# Fitting a minibinder to a peroxiredoxin surface

A protein surface that mixes oily side chains with acidic ones poses a chemical problem. Covering the oily groups is favorable, but covering a carboxylate strips away its water, a cost that a polar partner must repay. This site on a thioredoxin-dependent peroxiredoxin from Micromonosporaceae presented both kinds, spread over helices and a loop.

Target sequence: MSDPNGLIQPGHAPPDFTLPATPAGDPVGPGQFRGRPVVLAFYPADWSPVCGDQMSLYQSAAPVFAQYDAVVLGVSVDGIWSHRAFAESRGIEFPLLADFEPKGEVARAYGAYQPQGEAARALVVLDPAGVVTWSHLSPPDVNPGADGIFDALDKLAAERKVTTG

Starting minibinder, 80 residues: QSRREFFRALRRILRALAHNARDRDREFYREVLREFRRFLGSGGDPERLRRLIEEFLRRAGDQAFRQFLRVLLRLLRSQQ

Modelled complex:
Amino acid sequence: MSDPNGLIQPGHAPPDFTLPATPAGDPVGPGQFRGRPVVLAFYPADWSPVCGDQMSLYQSAAPVFAQYDAVVLGVSVDGIWSHRAFAESRGIEFPLLADFEPKGEVARAYGAYQPQGEAARALVVLDPAGVVTWSHLSPPDVNPGADGIFDALDKLAAERKVTTG
Amino acid sequence: QSRREFFRALRRILRALAHNARDRDREFYREVLREFRRFLGSGGDPERLRRLIEEFLRRAGDQAFRQFLRVLLRLLRSQQ
């Protein structure tokens, strides 16, 4: 059973966390970025071709994420040394978070942990208050792309204009 | 400035896509880069670049590359 509670759904405020993150291993978590949307990209493992292509795609989209003032954080159960090498090999500059010890603790809290011992391929967008506004579970062999993330960020930007404007 | 960031992102993505690519696909990726360089060198018409990206999207079979091309279209819209 991959997740008895399913992937976290819009409207929930997940618990905050920090994990060791590339490049230096400093603790990073979504709570550090309140006031900005946060994209959490859970993925099964460094070095799988689908994961590499997915993370590279998000790196290429960095100028788009910047226009939303959005933060992208990758999360897998791999240790920080694997993350560093993977990020270097793919030119990934956004943080990769090591959900290594306790294994998959953050992935489990988000309903993104698989029984085979890896994170699911899942996307979670947090609004500036840390509330889930969109989430998506992808089949493990399907790169979900960035379109769903952009749609979620568009909605947040439109709501911000109405609310703050 | 955003054109230079765009070109760096393009090169990074195409390098990643070429990792396991066959020779024909590598040549297609090089054509994409050549057209973008030509666009940047000409001082660029965003409408022409959008049409080029849409043409490449019609030609691309690789899922990862198609997703990259959709990101490029988004970048063009975000630049207005």
């Amino acid at each position: 059973m991959s997740d008895p509670n399913g992937l976290i759904q819009p409207g929930h405020a997940p618990p905050d966390f920090t994990l060791p993150a590339t490049p230096a291993g400093d603790p990073v978590g979504p709570g550090q970025f309140r006031g900005r949307p946060v994209v959490l990209a859970f993925y099964p493992a460094d070095w799988s071709p689908v994961c590499g292509d997915q993370m590279s795609l998000y790196q290429s989209a960095a100028p788009v994420f910047a226009q939303y003032d959005a933060v992208v954080l990758g999360v897998s159960v791999d240790g920080i040394w694997s993350h560093r090498a993977f990020a270097e090999s793919r030119g990934i500059e956004f943080p990769l978070l090591a959900d290594f010890e306790p294994k998959g603790e953050v992935a489990r809290a988000y309903g993104a942990y698989q029984p085979q011992g890896e994170a699911a391929r899942a996307l979670v967008v947090l609004d500036p208050a840390g509330v889930v506004t969109w989430s998506h579970l992808s089949p493990p062999d399907v790169n979900p792309g960035a379109d769903g993330i952009f749609d979620a960020l568009d909605k947040l930007a439109a709501e911000r204009k109405v609310t703050t404007g | 400035q955003s054109r230079r960031e765009f070109f760096r992102a393009l090169r990074r993505i195409l390098r990643a896509l070429a990792h396991n690519a066959r020779d024909r696909d590598r040549e297609f990726y090089r054509e994409v880069l050549r057209e973008f360089r030509r666009f940047l060198g000409s001082g660029g018409d965003p409408e022409r670049l959008r049409r080029l990206i849409e043409e490449f999207l019609r030609r691309a079979g690789d899922q990862a590359f198609r997703q990259f091309l959709r990101v490029l279209l988004r970048l063009l819209r975000s630049q207005q």

The starting binder met the target mainly through helix 4, with helix 1 alongside. A script chose the substitutions and applied them to the working design, the best found up to that point. All structures and changes in binding were computed, and none was checked by measurement.

## Helix 1 and the length of helix 4

The first design paired I13W with A16W in helix 1. Binder Ile13 had rested against target Ser60, while Ala16 had no consistent partner. The pair made predicted binding about the same and was not kept. Trp16 reached target Asp53 but Trp13 lost its contact, so gain and loss may have cancelled.

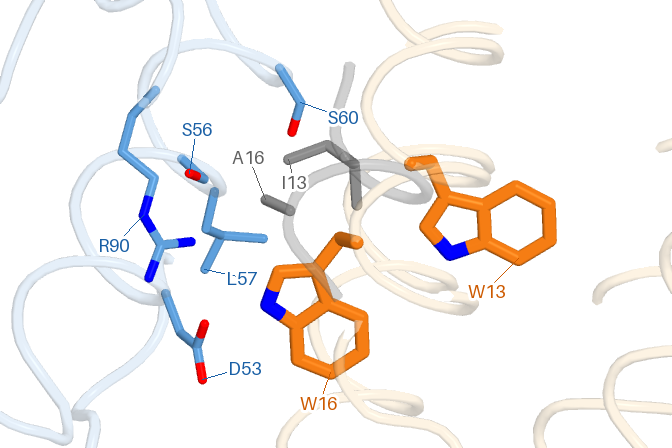
I13W and A16W, with old side chains gray, new ones orange, and target Asp53, Ser60 and Arg90 among the blue residues. In every panel, a dashed line is a polar contact in that particular model; the text counts only contacts that most of the models share.

Next came R12E, R70S and R74Q. Binder Arg12 had grazed target Arg90, and Arg70 had paired with target Asp147. Arg74 had lain against target Val64 and Phe150, hydrogen-bonded to target Tyr68, and formed salt bridges with Asp151 and Asp154. Per the model, the substitutions probably lowered affinity. No reliable pose emerged, though removing positive charge opposite three aspartates was a plausible cause.

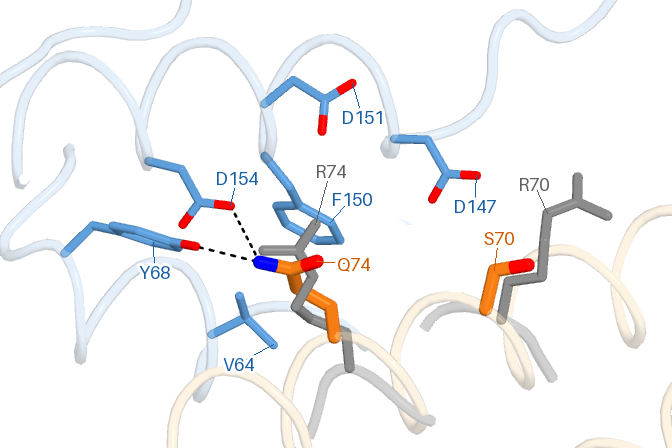
R70S and R74Q near target Asp147, Phe150, Asp151 and Asp154.

F68Y and L75P changed helix 4, where Phe68 had brushed target Leu57 and Ser60, and Leu75 had covered target Pro63 and Val64. This binder was a weaker predicted hit than the working design, with an uncertain placement. Proline disrupts helical hydrogen bonding, making it a suspect, but this design did not separate the two substitutions.

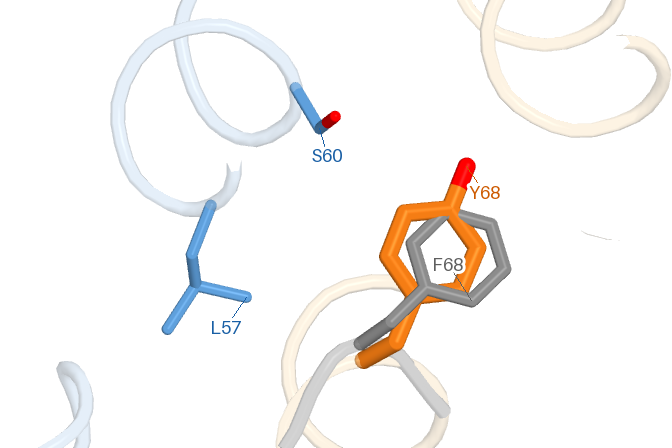
F68Y beside target Leu57 and Ser60.

## The target loop

E5T and Q63F altered binder Glu5, which had no regular partner, and Gln63, which skimmed target Asn143. Together they weakened predicted binding. The model could not settle on a pose, and such sparse original contacts did not explain the loss.

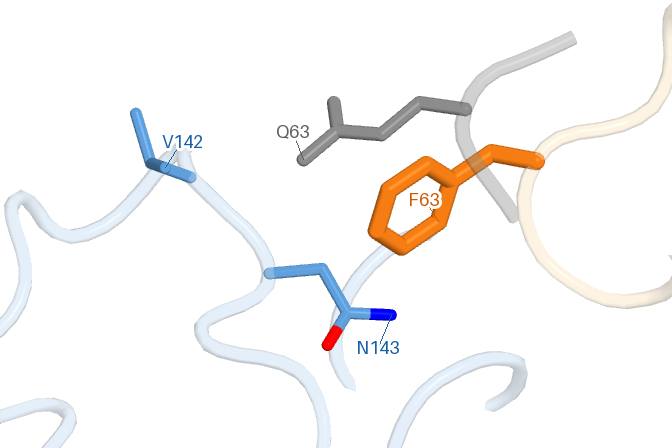
Q63F beside target Val142 and Asn143.

R12S and Q67M followed. Binder Arg12 had only grazed target Arg90, whereas binder Gln67 had touched target Leu57 and Gly145 and hydrogen-bonded to the backbone and side chain of Asn143. The pair made predicted binding stronger and became part of the working design.

Met67 lay against the same target residues without those hydrogen bonds, and Ser12 made no lasting contact. Binder Phe68 settled against target Ser60, while Val71 left target Leu57. A flexible, nonpolar side chain may have suited this spot, although R12S could also have contributed.

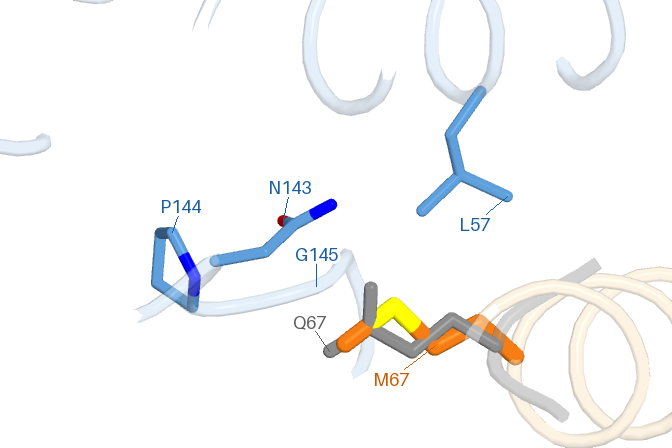
Q67M among target Leu57, Asn143, Pro144 and Gly145.

## The central patch and its acidic rim

V71I enlarged a helix 4 valine that sat against target Ala61 and Phe150. The model suggested that it probably lowered affinity, and offered no dependable pose. Isoleucine adds just one carbon, which hinted that the space was already full.

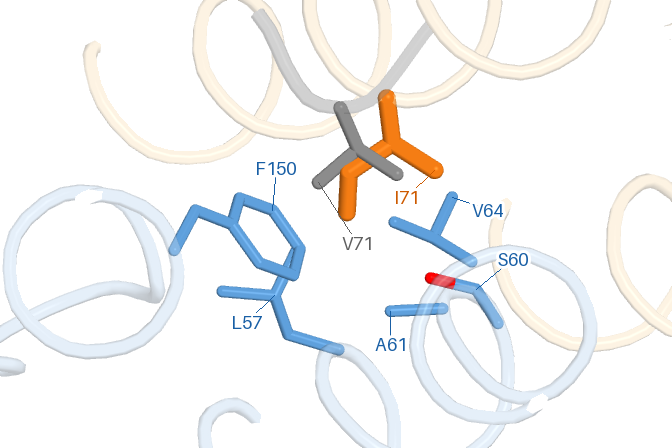
V71I near target Leu57, Ala61, Val64 and Phe150.

R74Y replaced the binder arginine that touched target Val64 and Phe150, hydrogen-bonded to target Tyr68 and paired with Asp154. The result was a far weaker predicted hit than the working design. Its placement was unresolved, but a rigid, neutral ring probably could not replace a flexible cation beside the acidic rim.

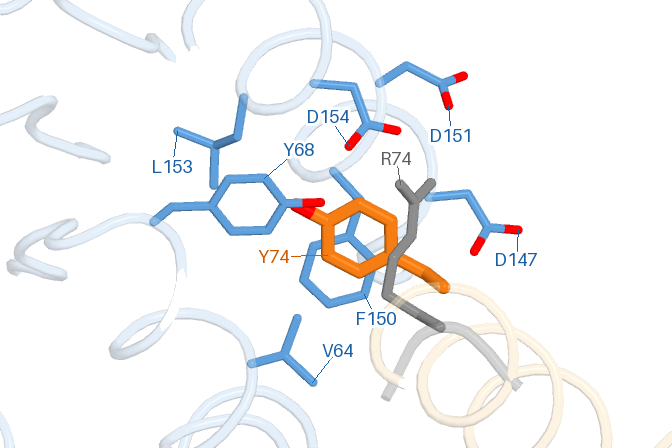
R74Y laid onto the earlier pose, near target Val64, Tyr68, Phe150 and Asp154.

F68Y then returned alone, at a binder phenylalanine now resting on target Ser60. It strengthened predicted binding and was kept. The tyrosine contacted both target Leu57 and Ser60, perhaps because a ring with a polar tip suited this mixed surface. This also pointed toward L75P as the earlier problem, though the surrounding sequence had changed.

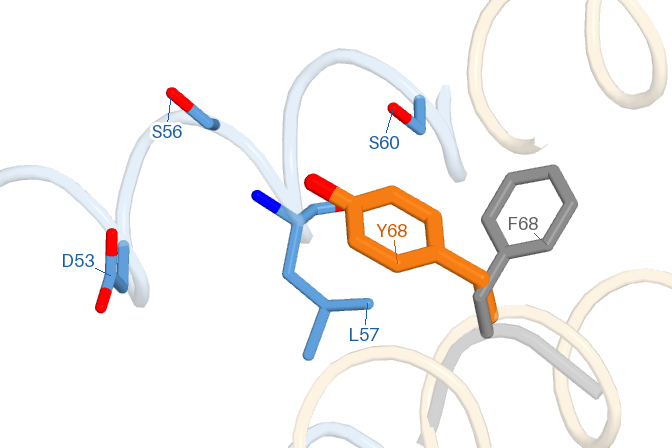
F68Y with target Asp53, Ser56, Leu57 and Ser60.

A16G removed a helix 1 methyl group that lightly touched target Ser60. It made predicted binding stronger and was carried forward. Gly16 kept only the same faint contact, so the contacts did not explain the gain, and glycine usually costs a helix some stability.

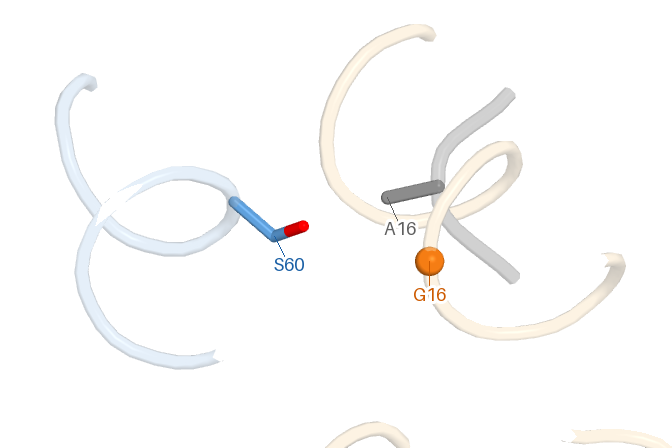
A16G opposite target Ser60.

M67T and R74Q came together. Binder Met67 had covered target Leu57, Asn143 and Gly145, while Arg74 had engaged target Tyr68, Phe150, Asp151 and Asp154. Per the model, the pair probably reduced affinity.

The binder shifted. Thr67 hydrogen-bonded to the target backbone at Ala146 and Asp147, Gln74 to target Gln67, and binder Arg66 paired with Asp147. These gains apparently did not repay the losses, which included the Arg74 salt bridges and a hydrogen bond from binder Tyr68 to the backbone of target Leu57.

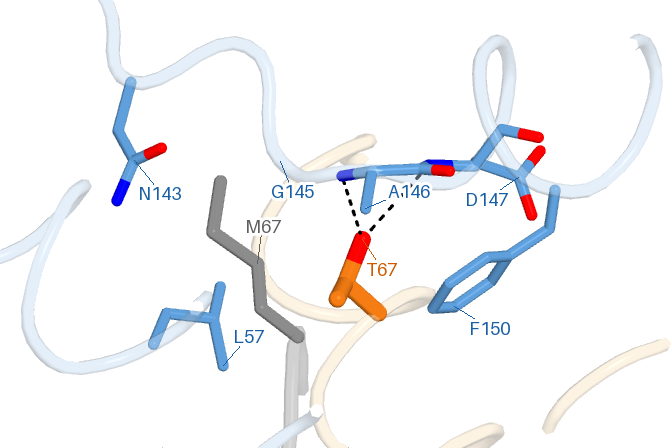
M67T near target Leu57, Asn143, Ala146 and Asp147.

R74W exchanged that same arginine, with its hydrogen bond and its salt bridges to target Asp151 and Asp154, for tryptophan. This binder was predicted to be a far weaker hit and found no clear pose. As with tyrosine, lost charge and added bulk were the likely causes.

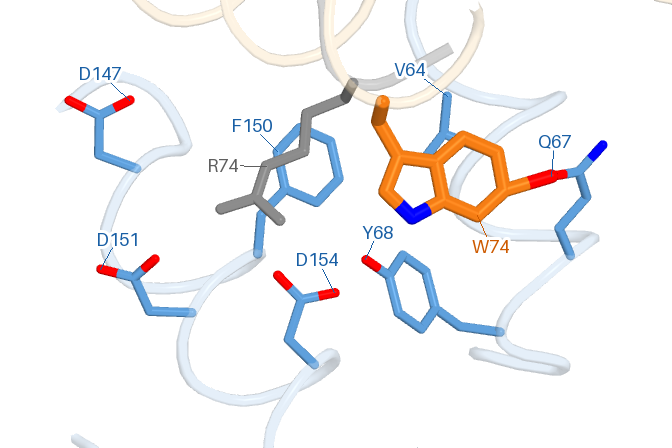
R74W near target Tyr68, Phe150, Asp151 and Asp154.

Another design combined S12Y, V71F and S78T. Binder Ser12 had skimmed target Gln59 and Ser60, Val71 had met target Ala61 and Phe150, and Ser78 had hydrogen-bonded to target Gln67. The combination greatly weakened predicted binding and left the pose undetermined. Crowding at position 71 would fit the V71I result, but the other substitutions could share the blame.

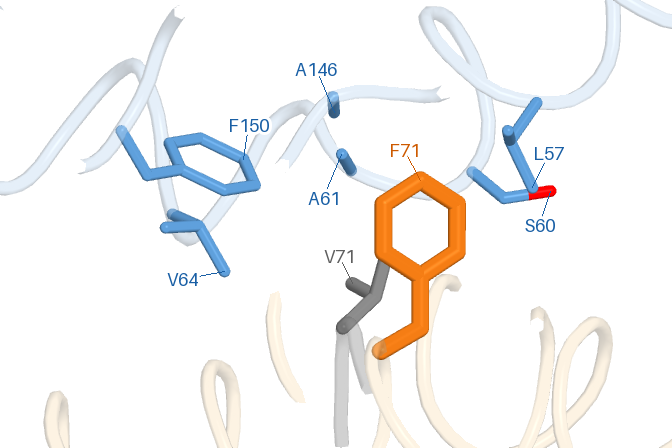
V71F among target Leu57, Ala61, Val64 and Phe150.

## The edges around target Asp53 and Pro63

A64L lengthened a helix 4 alanine that had no stable target contact. It made predicted binding stronger and joined the working design. Leu64 reached target Asp53, and the added surface contact presumably outweighed the loss of the hydrogen bond between binder Arg74 and target Tyr68.

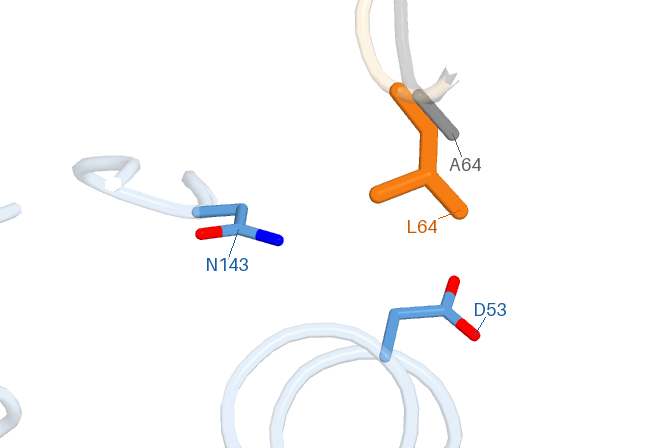
A64L near target Asp53 and Asn143.

A9R and N20E changed helix 1, where Ala9 had rested on target Pro63 and Asn20 had brushed target Asp53. The model indicated that affinity probably changed little, and neither was kept. Arg9 touched target Ser60 and hydrogen-bonded to the backbone of target Arg90 and Gly91, while Glu20 had no steady partner. Other contacts appeared too, without any clear net benefit.

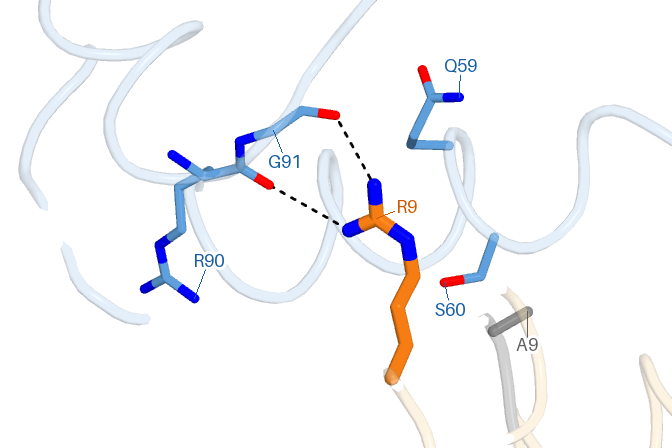
A9R, with the old binder laid onto the new pose, near target Ser60, Arg90 and Gly91.

A9D, L72I and Q79N were tried together. Binder Ala9 had contacted target Pro63, Leu72 had no persistent target contact, and Gln79 had grazed target Gln67. This binder was a far stronger predicted hit and became the working design. The new residues kept the same contact pattern, while binder Ile13 gained contact with target Pro63. That hardly explained so large a gain, and no single substitution could be credited.

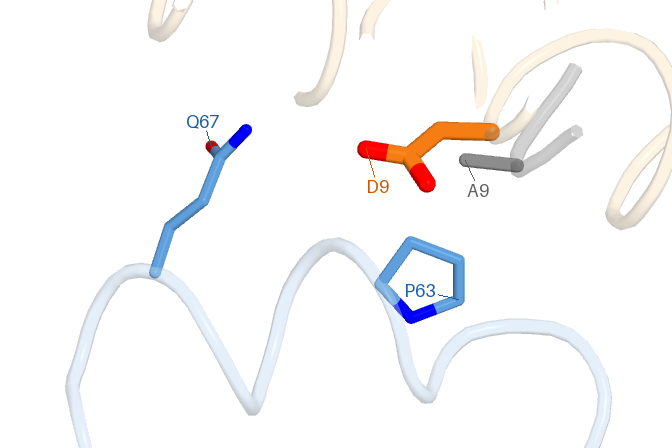
A9D with target Pro63 and Gln67.

## The surface at target Leu57 and Ser60

L64F and Y68E replaced binder Leu64, which touched target Asp53, and binder Tyr68, which spanned target Leu57 and Ser60. Together they sharply weakened predicted binding. Phe64 spread across target Asp53, Ser56 and Leu57, while Glu68 touched Leu57 and hydrogen-bonded to Ser60. Placing a charge against leucine may have been costly, though its effect was not isolated.

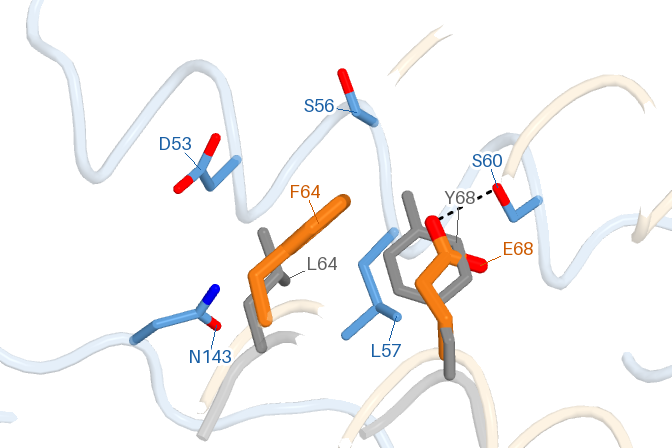
L64F and Y68E near target Asp53, Ser56, Leu57 and Ser60.

Y68I swapped the binder ring over target Leu57 and Ser60 for a branched side chain. It made predicted binding weaker. Ile68 retained only Ser60, probably lacking the ring's reach, and new helix 1 contacts with target Ser56 and Arg90 did not compensate.

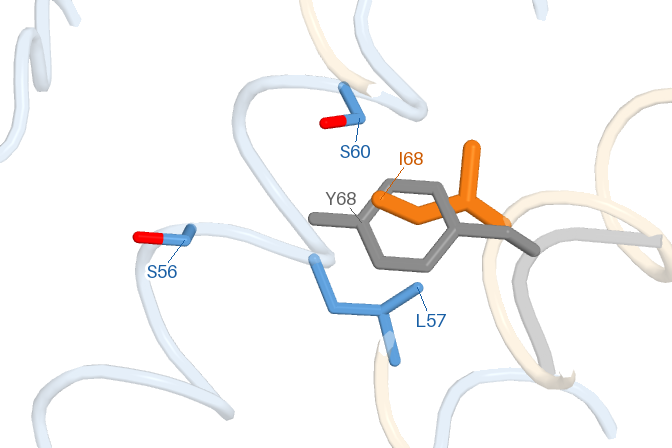
Y68I beside target Ser56, Leu57 and Ser60.

Y68M put a flexible chain in place of the same tyrosine over target Leu57 and Ser60. Per the model, it probably lowered affinity by a wide margin. Met68 retained only Leu57, which binder Leu64 now also touched. Hydrophobicity alone was apparently no substitute for tyrosine's shape and hydroxyl.

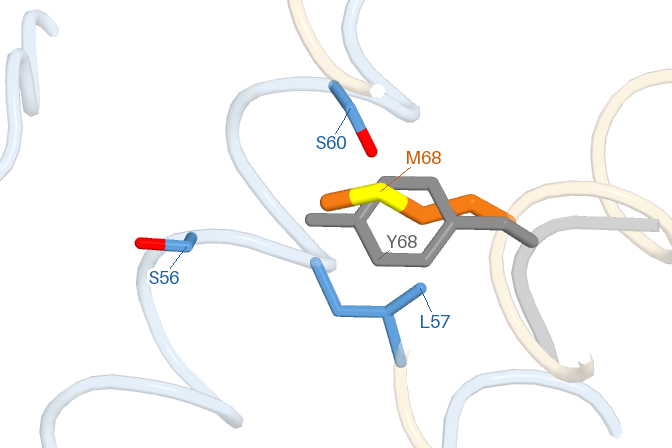
Y68M beside target Ser56, Leu57 and Ser60.

## The whole interface

The best design carried A9D, R12S, A16G, A64L, Q67M, F68Y, L72I and Q79N. It was predicted to bind far better than the start, with a well-defined modelled interface.

Final sequence: QSRREFFRDLRSILRGLAHNARDRDREFYREVLREFRRFLGSGGDPERLRRLIEEFLRRAGDQLFRMYLRVILRLLRSNQ

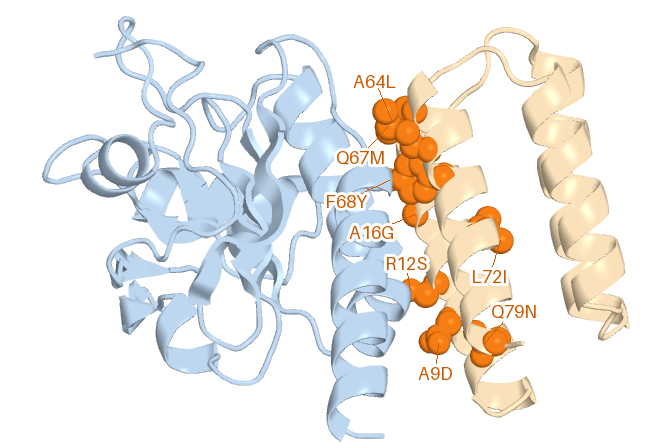
The final complex, with the target pale blue, the binder pale orange and the substituted side chains as orange spheres.

The predictions favored a binder whose helix 4 carried the interface: leucine at 64 against target Asp53, methionine at 67 along the target loop, tyrosine at 68 across target Leu57 and Ser60, and a compact valine at 71 against target Ala61 and Phe150. Binder Arg70, Arg74 and Arg77 answered the target's acidic rim of Asp147, Asp151 and Asp154. Binder Leu75 covered target Val64, and Ser78 hydrogen-bonded to target Gln67.

Helix 1 played a supporting part, with Asp9 and Ile13 on target Pro63 and Asn20 hydrogen-bonded to target Arg90. Gly16 and the combination of Asp9, Ile72 and Asn79 were favored for reasons the contacts left unclear.

The predictions argued against extra bulk at binder position 71, neutral or aromatic replacements for Arg74, nonaromatic residues at 68, and probably proline within helix 4. They favored a snug, largely nonpolar center bordered by positive charge, and new hydrogen bonds did not make up for disturbing it.